The target is a Csu type fimbrial protein from Collimonas, or possibly one domain of it. The site is a stretch of strands bordered by loops and a short helix, and the binder is a 65-residue minibinder. Every structure and outcome here is computed, and none has been measured.

Target sequence: MAPCSHTQSPAAWPAARYRRHVLCIFLLLLQLAARDGRADTGDILVRVIVEGGCTIVDSGELNFGVLNPASGNPATATGTVSYWCAKGTPYTIQLGNGENYDAGKGLRQMMQEGGSGTLPYALQEPPGNPYIGNGPTPPDTFQMVATVRAEDVRNAPAAAYRDNLVITIEP

Starting binder: MKIKKVEFGDVILELDENGNEIYVFIVYFFFEDENNPNPKYIFKIAPAKDKKEYEEKKEYYKSLL

This is the structural model for those sequences.
């Protein structure tokens, strides 16, 4: 794309072209500066897969909201999965590694939208396996907790960070 | 409803505003429910200013049983 164009014949033409190029550079720099002013955010979308004998009722996402680079505390996000398994059916809950897992470091991470930056997070393992199905009325719930270290927020480029997490409920 | 079990999640080492290491950990409190065979629980995210306080807080939370 060529947002700047050359027009024209006079011998003074180089001066006009120079001023147009300076304007295009200035506009580009303004756009870059505007992007850099955004606050960081983090969000983990959760998809729950159930095996036979179990049914999902609802699942929440793990939304960190605004990530504050000046914070001295870890960011936390919590979410709840509502589900049921057939009464008397033993089952387990398994947490996936997300779509952006770094196998070399053994770390779950969110990915920068529109870029290649990453932001590691920890996902707490589920307490108390195995479980026993209780039927649909009332459904059971499982709570998720994710954390991002304050140091990692400080070191991450300003951006929106996302991951997709799969959780499996297996009879 | 009484606490039947306390479990501790992973420890995350952080830096406070002065650069000192602090511990952040999750505490799970489990309850029995006569009408639901699955354990019910709540959790708390707790800081500790160092390893000594972390161990002391773990003992405190266990003492609530």
């Amino acid at each position: 794309m060529a947002p700047c164009s050359h027009t024209q014949s006079p011998a003074a033409w180089p001066a006009a072209r120079y001023r147009r190029h300076v304007l295009c550079i200035f506009l580009l720099l303004l756009q870059l500066a505007a992007r850099d002013g955004r606050a960081d955010t983090g969000d983990i979308l959760v998809r729950v897969i159930v095996e036979g004998g179990c049914t999902i009722v609802d699942s929440g996402e793990l939304n960190f909201g605004v990530l504050n680079p000046a914070s001295g505390n870890p960011a936390t996000a919590t979410g709840t999965v509502s589900y049921w398994c057939a009464k008397g059916t033993p089952y387990t809950i398994q947490l996936g590694n997300g779509e952006n897992y770094d196998a070399g470091k053994g770390l779950r991470q969110m990915m920068q939208e529109g870029g290649s930056g990453t932001l590691p997070y920890a996902l707490q393992e589920p307490p108390g396996n195995p479980y026993i199905g209780n039927g649909p009325t009332p459904p059971d719930t499982f709570q998720m907790v994710a954390t991002v270290r304050a140091e990692d927020v400080r070191n991450a480029p300003a951006a929106a960070y996302r991951d997709n997490l799969v959780i499996t409920i297996e009879p | 409803m009484k606490i039947k079990k306390v479990e501790f999640g992973d420890v995350i080492l952080e830096l406070d505003e002065n650069g000192n290491e602090i511990y952040v950990f999750i505490v799970y409190f489990f309850f029995e429910d006569e009408n639901n065979p699955n354990p019910k629980y709540i959790f708390k995210i707790a800081p500790a200013k160092d390893k000594k306080e972390y161990e002391e807080k773990k003992e405190y939370y266990k003492s609530l049983l």

Each design makes swaps in the baseline, the best binder so far. Residues named below belong to the target if numbered 70 or higher, and otherwise to the binder.

What verdict would you give glutamate 14 to aspartate, tyrosine 41 to lysine and phenylalanine 43 to tryptophan? Glu14 meets the target's Pro74, Arg149 and Ala150. Tyr41 touches Pro127 and hydrogen-bonds to the Gln143 backbone, while Phe43 rests on Thr78, Gln143 and Val145.

Result: Unfavourable; predicted binding goes down. No reliable pose emerges. Losing the tyrosine or crowding in tryptophan could be responsible.

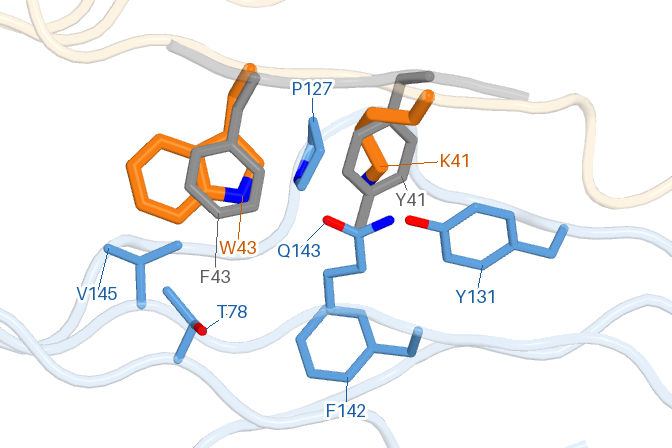
Tryptophan 43 and lysine 41, overlaid on the earlier pose near Pro127, Gln143 and Val145, with old side chains gray, new ones orange and target residues blue. Throughout, dashed lines are the polar contacts of just the one model drawn; only those that persist from model to model count as bonds in the text.

Are glutamate 7 to alanine, aspartate 10 to serine and asparagine 36 to glutamate likely to strengthen binding? Glu7 grazes Pro127, Asp10's backbone bonds to Gln124, and Asn36 bonds to Asp140.

Result: No, they probably weaken it. The model cannot place this binder confidently. Glu36 may be repelled by the target's Asp140.

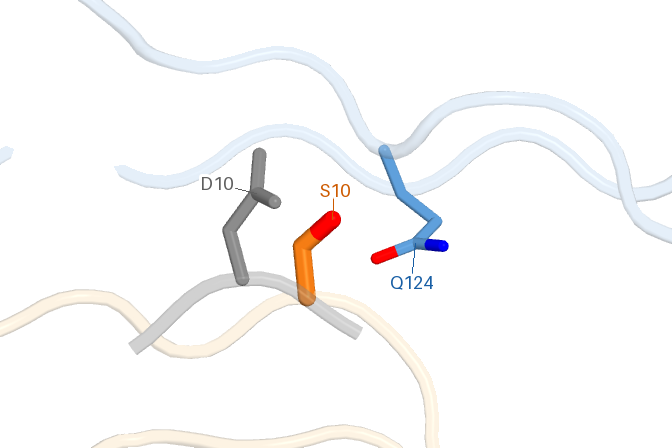
Aspartate 10 to serine, beside Gln124.

Is combining glutamate 14 to aspartate, glutamate 17 to lysine and isoleucine 26 to threonine favourable or unfavourable? Glu14 bonds to the Ala150 backbone, Glu17 has no steady partner, and Ile26 lies against Gln124 and Val145.

Result: Strongly favourable in the prediction, and this becomes the baseline. Asp14 adds a bond to the Glu151 backbone despite their like charges. Nearby, Leu15 meets Glu151 and Asp16's backbone bonds to Arg154. Lys17 and Thr26 touch the target only lightly. The binder's strand may sit closer to the helix, though no single swap can claim the gain.

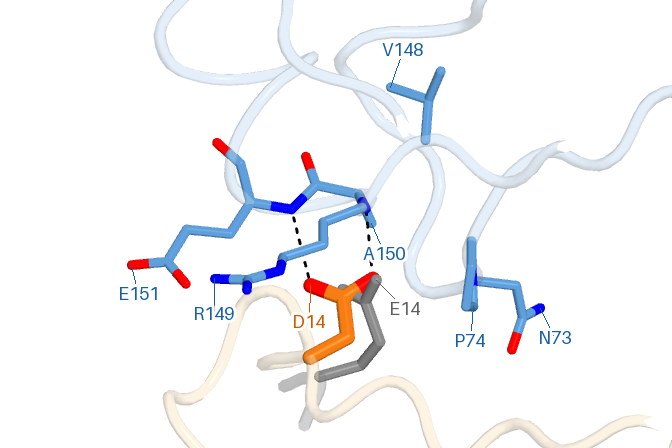
Glutamate 14 to aspartate, near Arg149, Ala150 and Glu151.

What consequence does leucine 15 to lysine have? Leu15 leans on Glu151, and its backbone bonds to Arg154.

Result: Essentially none; predicted binding is unchanged, and the baseline stays. Lysine keeps both contacts, suggesting that a long side chain suffices and positive charge adds little.

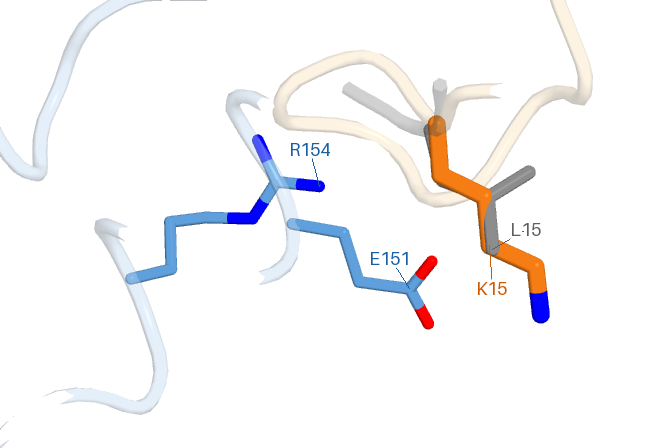
Leucine 15 to lysine, with Glu151 and Arg154.

How would you judge glutamate 7 to phenylalanine, aspartate 14 to arginine and tyrosine 41 to valine? Glu7 skims Pro127, Asp14 bonds to the backbone at Ala150 and Glu151, and Tyr41 spans Pro127 and Gln143.

Result: Very unfavourable; predicted binding drops sharply. There is no dependable pose. Arginine probably cannot copy aspartate's backbone bonds, and valine lacks tyrosine's reach.

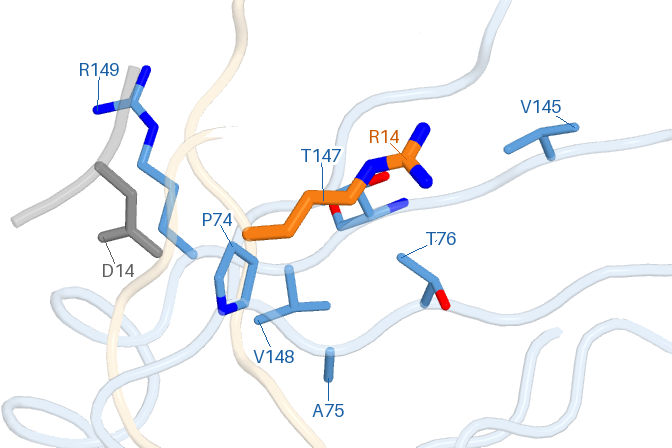
Aspartate 14 to arginine, overlaid on the earlier pose near Pro74, Thr147 and Arg149.

Are lysine 17 to glutamine, proline 37 to leucine and asparagine 38 to tyrosine likely to help? Lys17 brushes Ala70, Gly72 and Arg154. Pro37 sits on Ile132 and Asn134. Asn38 touches Tyr131 and bonds to Tyr91, Asp140 and the Ile132 backbone.

Result: No, they probably weaken binding greatly. The binder's placement becomes uncertain. A bulky ring seems a poor substitute for asparagine's compact amide, which can both donate and accept hydrogen bonds.

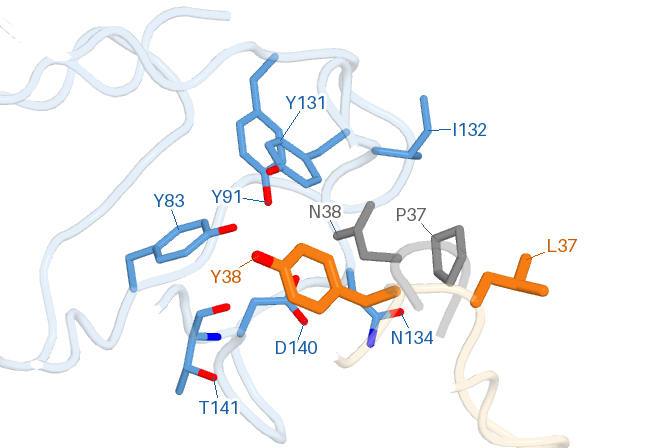
Tyrosine 38 and leucine 37, overlaid on the earlier pose near Tyr91, Ile132 and Asp140.

Is proline 37 to valine favourable or unfavourable by itself? This loop proline contacts Ile132 and Asn134.

Result: Strongly unfavourable in the prediction. One swap is enough to lose a trustworthy pose. Valine is similar in size, so proline's rigidity probably matters, shaping the loop that presents Asn36 and Asn38. That could also explain the design with leucine here.

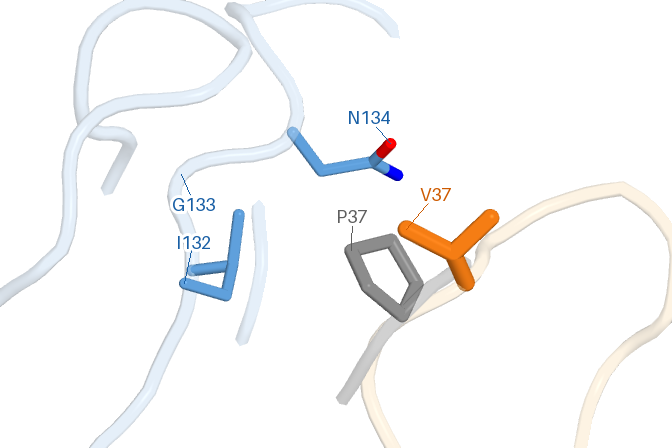
Proline 37 to valine, overlaid on the earlier pose beside Ile132 and Asn134.

What follows from leucine 15 to lysine, phenylalanine 43 to proline and isoleucine 45 to threonine? Leu15 contacts Glu151 and Arg154, Phe43 covers Thr78, Gln143 and Val145, and Ile45 touches Thr76 and Val145.

Result: Predicted binding becomes stronger, and all three swaps enter the baseline. Pro43 keeps Gln143 and Val145, and Thr45 keeps Thr76. Asn35's backbone now bonds to Asn134 and Pro39 meets Tyr131, while Pro37 loses its contacts. Lys15 was neutral alone, so the smaller residues at 43 and 45 may be letting the binder settle differently.

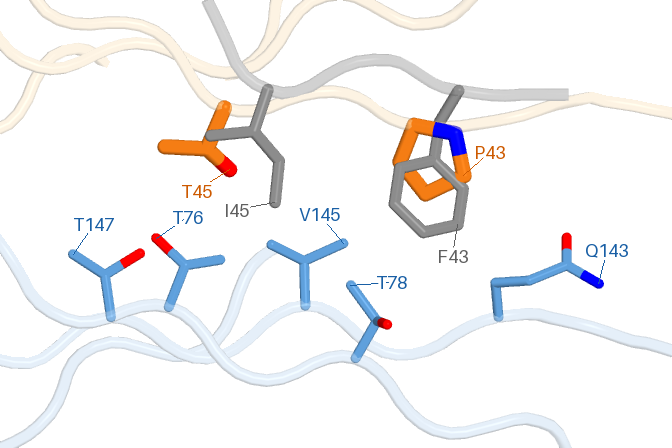
Phenylalanine 43 to proline and isoleucine 45 to threonine, facing Thr76, Gln143 and Val145.

What verdict fits leucine 13 to methionine, aspartate 16 to lysine and tyrosine 41 to phenylalanine? The backbones of Leu13 and Asp16 bond to Arg149 and Arg154 respectively, and Tyr41 bonds to the Gln143 backbone.

Result: Unfavourable; predicted binding falls. Lys16 keeps its bond, but Met13 only grazes Arg149. Phe41 lies on Pro126 and Pro127 with no hydroxyl to offer Gln143, and Asn38 loses Tyr91. The missing hydrogen bonds are a plausible cause.

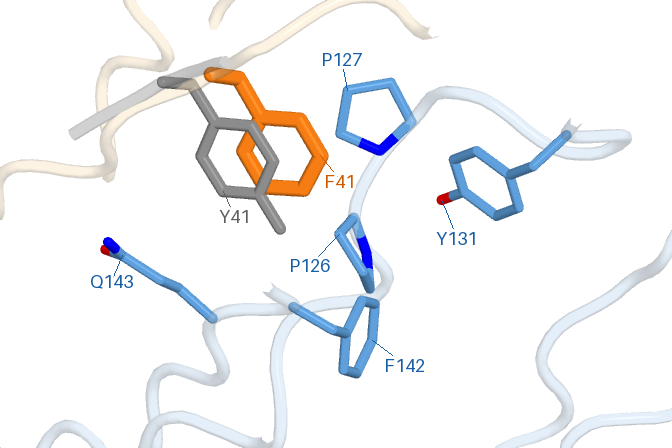
Tyrosine 41 to phenylalanine, near Pro126, Pro127 and Gln143.

Is lysine 15 to arginine likely to strengthen binding? Lys15 rests on Glu151 and bonds through its backbone to Arg154.

Result: No, it is probably neutral, so lysine stays. Arginine makes the same contacts, as leucine did, which suggests that the side chain's tip matters little.

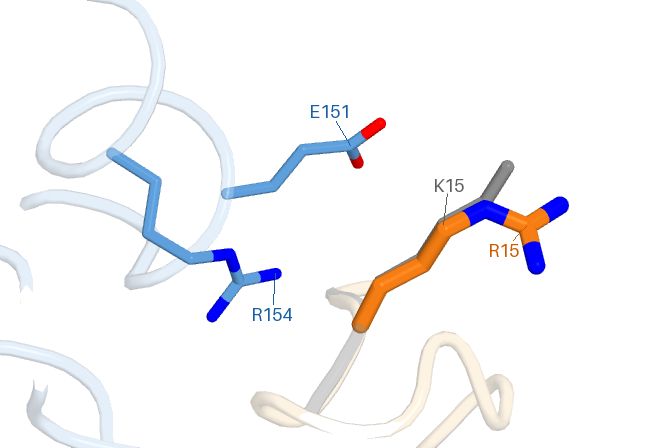
Lysine 15 to arginine, with Glu151 and Arg154.

Are aspartate 10 to glutamate, isoleucine 12 to serine and aspartate 14 to glutamate favourable or unfavourable together? Asp10's backbone bonds to Gln124, Ile12 lies on Thr147 and Arg149, and Asp14 grips the backbone at Ala150 and Glu151.

Result: Strongly unfavourable in the prediction. Glu10 only brushes Gln124, Ser12 has no lasting contact, and Glu14 retains just Arg149. Leu13 loses its backbone bond too. Stripping hydrophobic bulk and lengthening the acid probably loosen this strand.

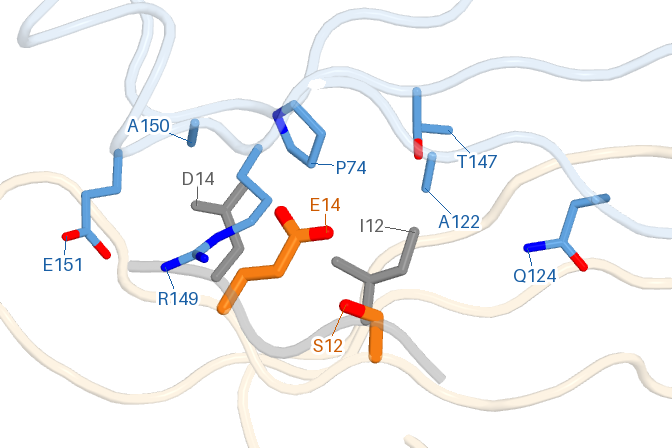
Aspartate 14 to glutamate and isoleucine 12 to serine, near Thr147, Arg149 and Ala150.

What consequence do aspartate 10 to threonine, aspartate 14 to proline and lysine 17 to glutamine have? Asp10 bonds to Gln124, Asp14 holds Ala150 and Glu151, and Lys17 touches Gly72.

Result: Predicted binding becomes much weaker. Thr10 keeps its bond, but Pro14 shifts to Leu107 and Arg149, Gln17 bonds to Glu151, and Ile12 loses its packing. The strand appears to slip, perhaps because proline lacks both the carboxylate and a backbone NH.

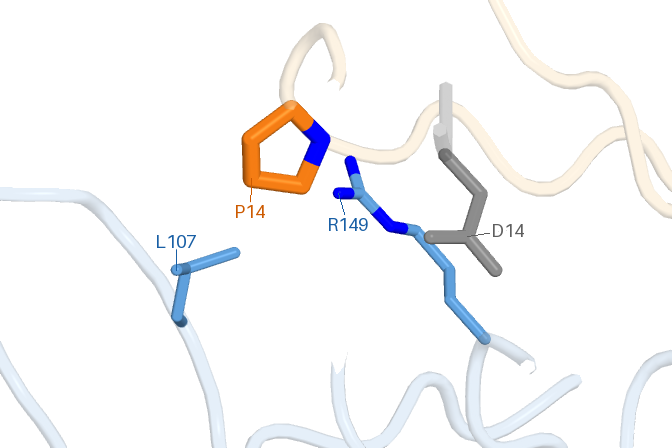
Aspartate 14 to proline near Leu107 and Arg149, with the old binder overlaid on the new pose.

How would you rate glycine 9 to asparagine, asparagine 36 to tyrosine and proline 47 to leucine? Gly9 skims Gln124, Asn36 bonds to Asp140, and Pro47 just reaches Asn73.

Result: Neutral; predicted binding is flat, and the baseline holds. Asn9 bonds to Gln124, Tyr36 lies on Pro138 and Asp140 and bonds to the Pro139 backbone, and Leu47 meets Pro74. Lost contacts, including Asp10's with Gln124 and Pro39's with Tyr131, may cancel these gains.

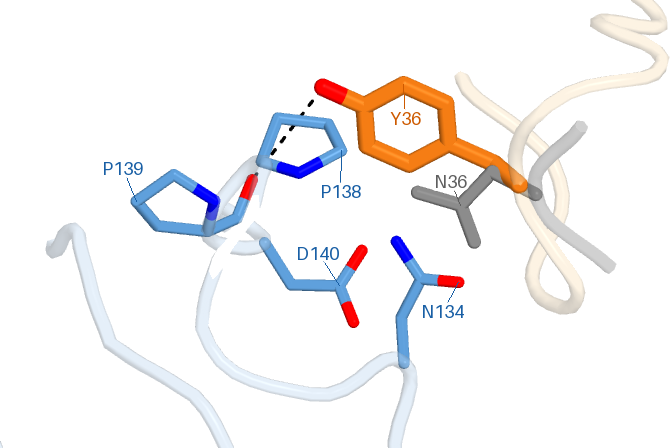
Asparagine 36 to tyrosine, near Pro138, Pro139 and Asp140.

Are lysine 17 to alanine, asparagine 35 to aspartate and tyrosine 41 to lysine likely to improve binding? Lys17 touches Gly72, Asn35's backbone bonds to Asn134, and Tyr41 engages Pro127 and Gln143.

Result: No, they probably weaken it a great deal. Ala17 makes only glancing contact, Asp35 has no stable partner, and Lys41 keeps Pro127 alone. Ile12 also leaves Thr147. Losing the tyrosine is again a suspect, though it is never replaced alone.

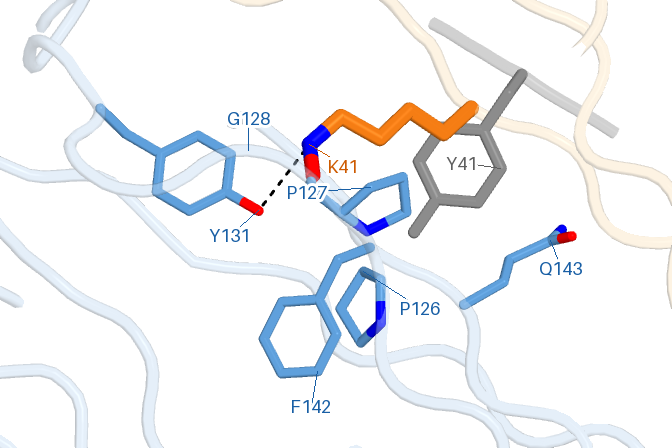
Tyrosine 41 to lysine, near Pro127 and Gln143.

Is proline 47 to isoleucine favourable or unfavourable? Pro47 makes only faint contact with Asn73.

Result: Favourable in the prediction, and isoleucine joins the baseline. It nestles against both Asn73 and Pro74. Its branched hydrophobic side chain probably covers this target loop better, and it also suits a strand.

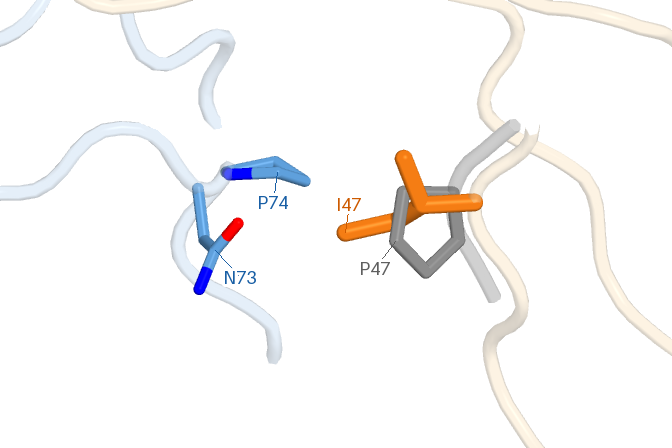
Proline 47 to isoleucine, beside Asn73 and Pro74.

What comes of isoleucine 12 to tyrosine, lysine 17 to aspartate and phenylalanine 30 to tyrosine? Ile12 sits among Ala122, Thr147 and Arg149, Lys17 touches Gly72, and Phe30 rests on Pro127.

Result: Predicted binding becomes much weaker. Tyr12 bonds to Thr147 and keeps Arg149 but loses Ala122, while the other two keep their partners. The ring may fit poorly, but the contacts hardly explain so large a drop.

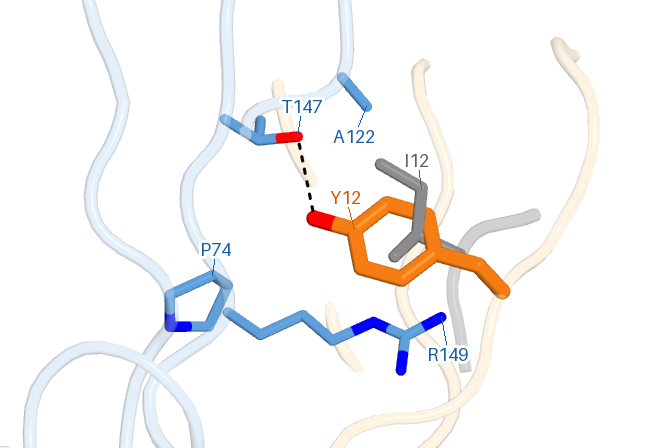
Isoleucine 12 to tyrosine, among Ala122, Thr147 and Arg149.

What verdict would you give asparagine 35 to aspartate, proline 43 to leucine and isoleucine 47 to leucine? Asn35 bonds to Asn134, Pro43 contacts Gln143 and Val145, and Ile47 covers Asn73 and Pro74.

Result: Neutral; predicted binding is level, and the baseline stands. Asp35 loses its bond, Leu43 keeps proline's partners, and Leu47 retains only Pro74. New packing of Ile22 on Pro74 and Pro37 on Ile132 may compensate.

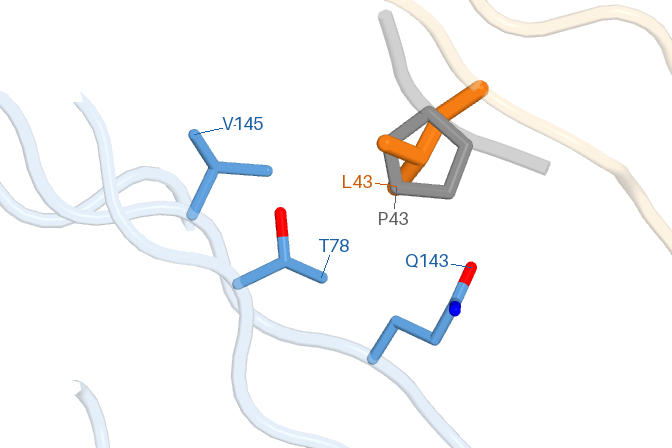
Proline 43 to leucine, near Thr78, Gln143 and Val145.

The best design overall is the baseline that gained Ile47. It also carries Asp14, Lys15, Lys17, Thr26, Pro43 and Thr45, has a confidently modelled interface, and is predicted to bind far better than the start.

Its sequence: MKIKKVEFGDVILDKDKNGNEIYVFTVYFFFEDENNPNPKYIPKTAIAKDKKEYEEKKEYYKSLL

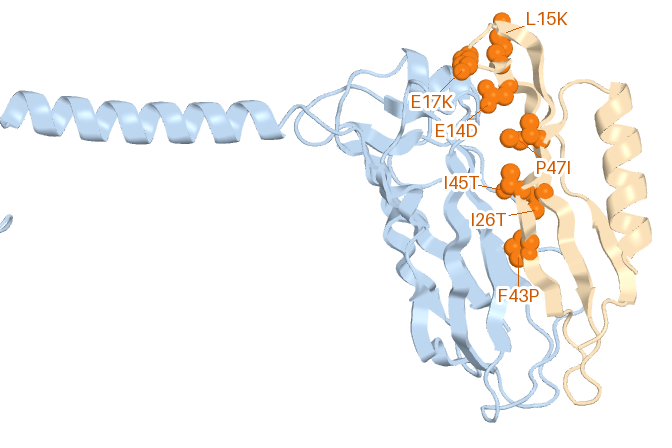
The whole final complex, with the target pale blue, the binder pale orange and changed side chains as orange spheres.

So what does this target want? The predictions favour a binder strand running from the target's Thr147 to Arg154, held by backbone bonds from positions 13, 15 and 16. Position 12 appears to need a compact hydrophobe, and 14 a short aspartate that bonds to the target backbone. Position 15 accepts leucine, lysine or arginine.

Elsewhere, the predictions favour a rigid Pro37, Asn38's bonds to Tyr91, Ile132 and Asp140, and Tyr41 with both ring and hydroxyl. Tyr28 and Phe30 supply further packing on Pro127. Modest side chains suit 43 and 45, and isoleucine at 47 covers Asn73 and Pro74.

The clearest thing to avoid is replacing Pro37. The predictions also lean against serine or tyrosine at 12, longer residues or proline at 14, glutamate at 36, tyrosine at 38 and any replacement of Tyr41, though those swaps were all tested alongside others.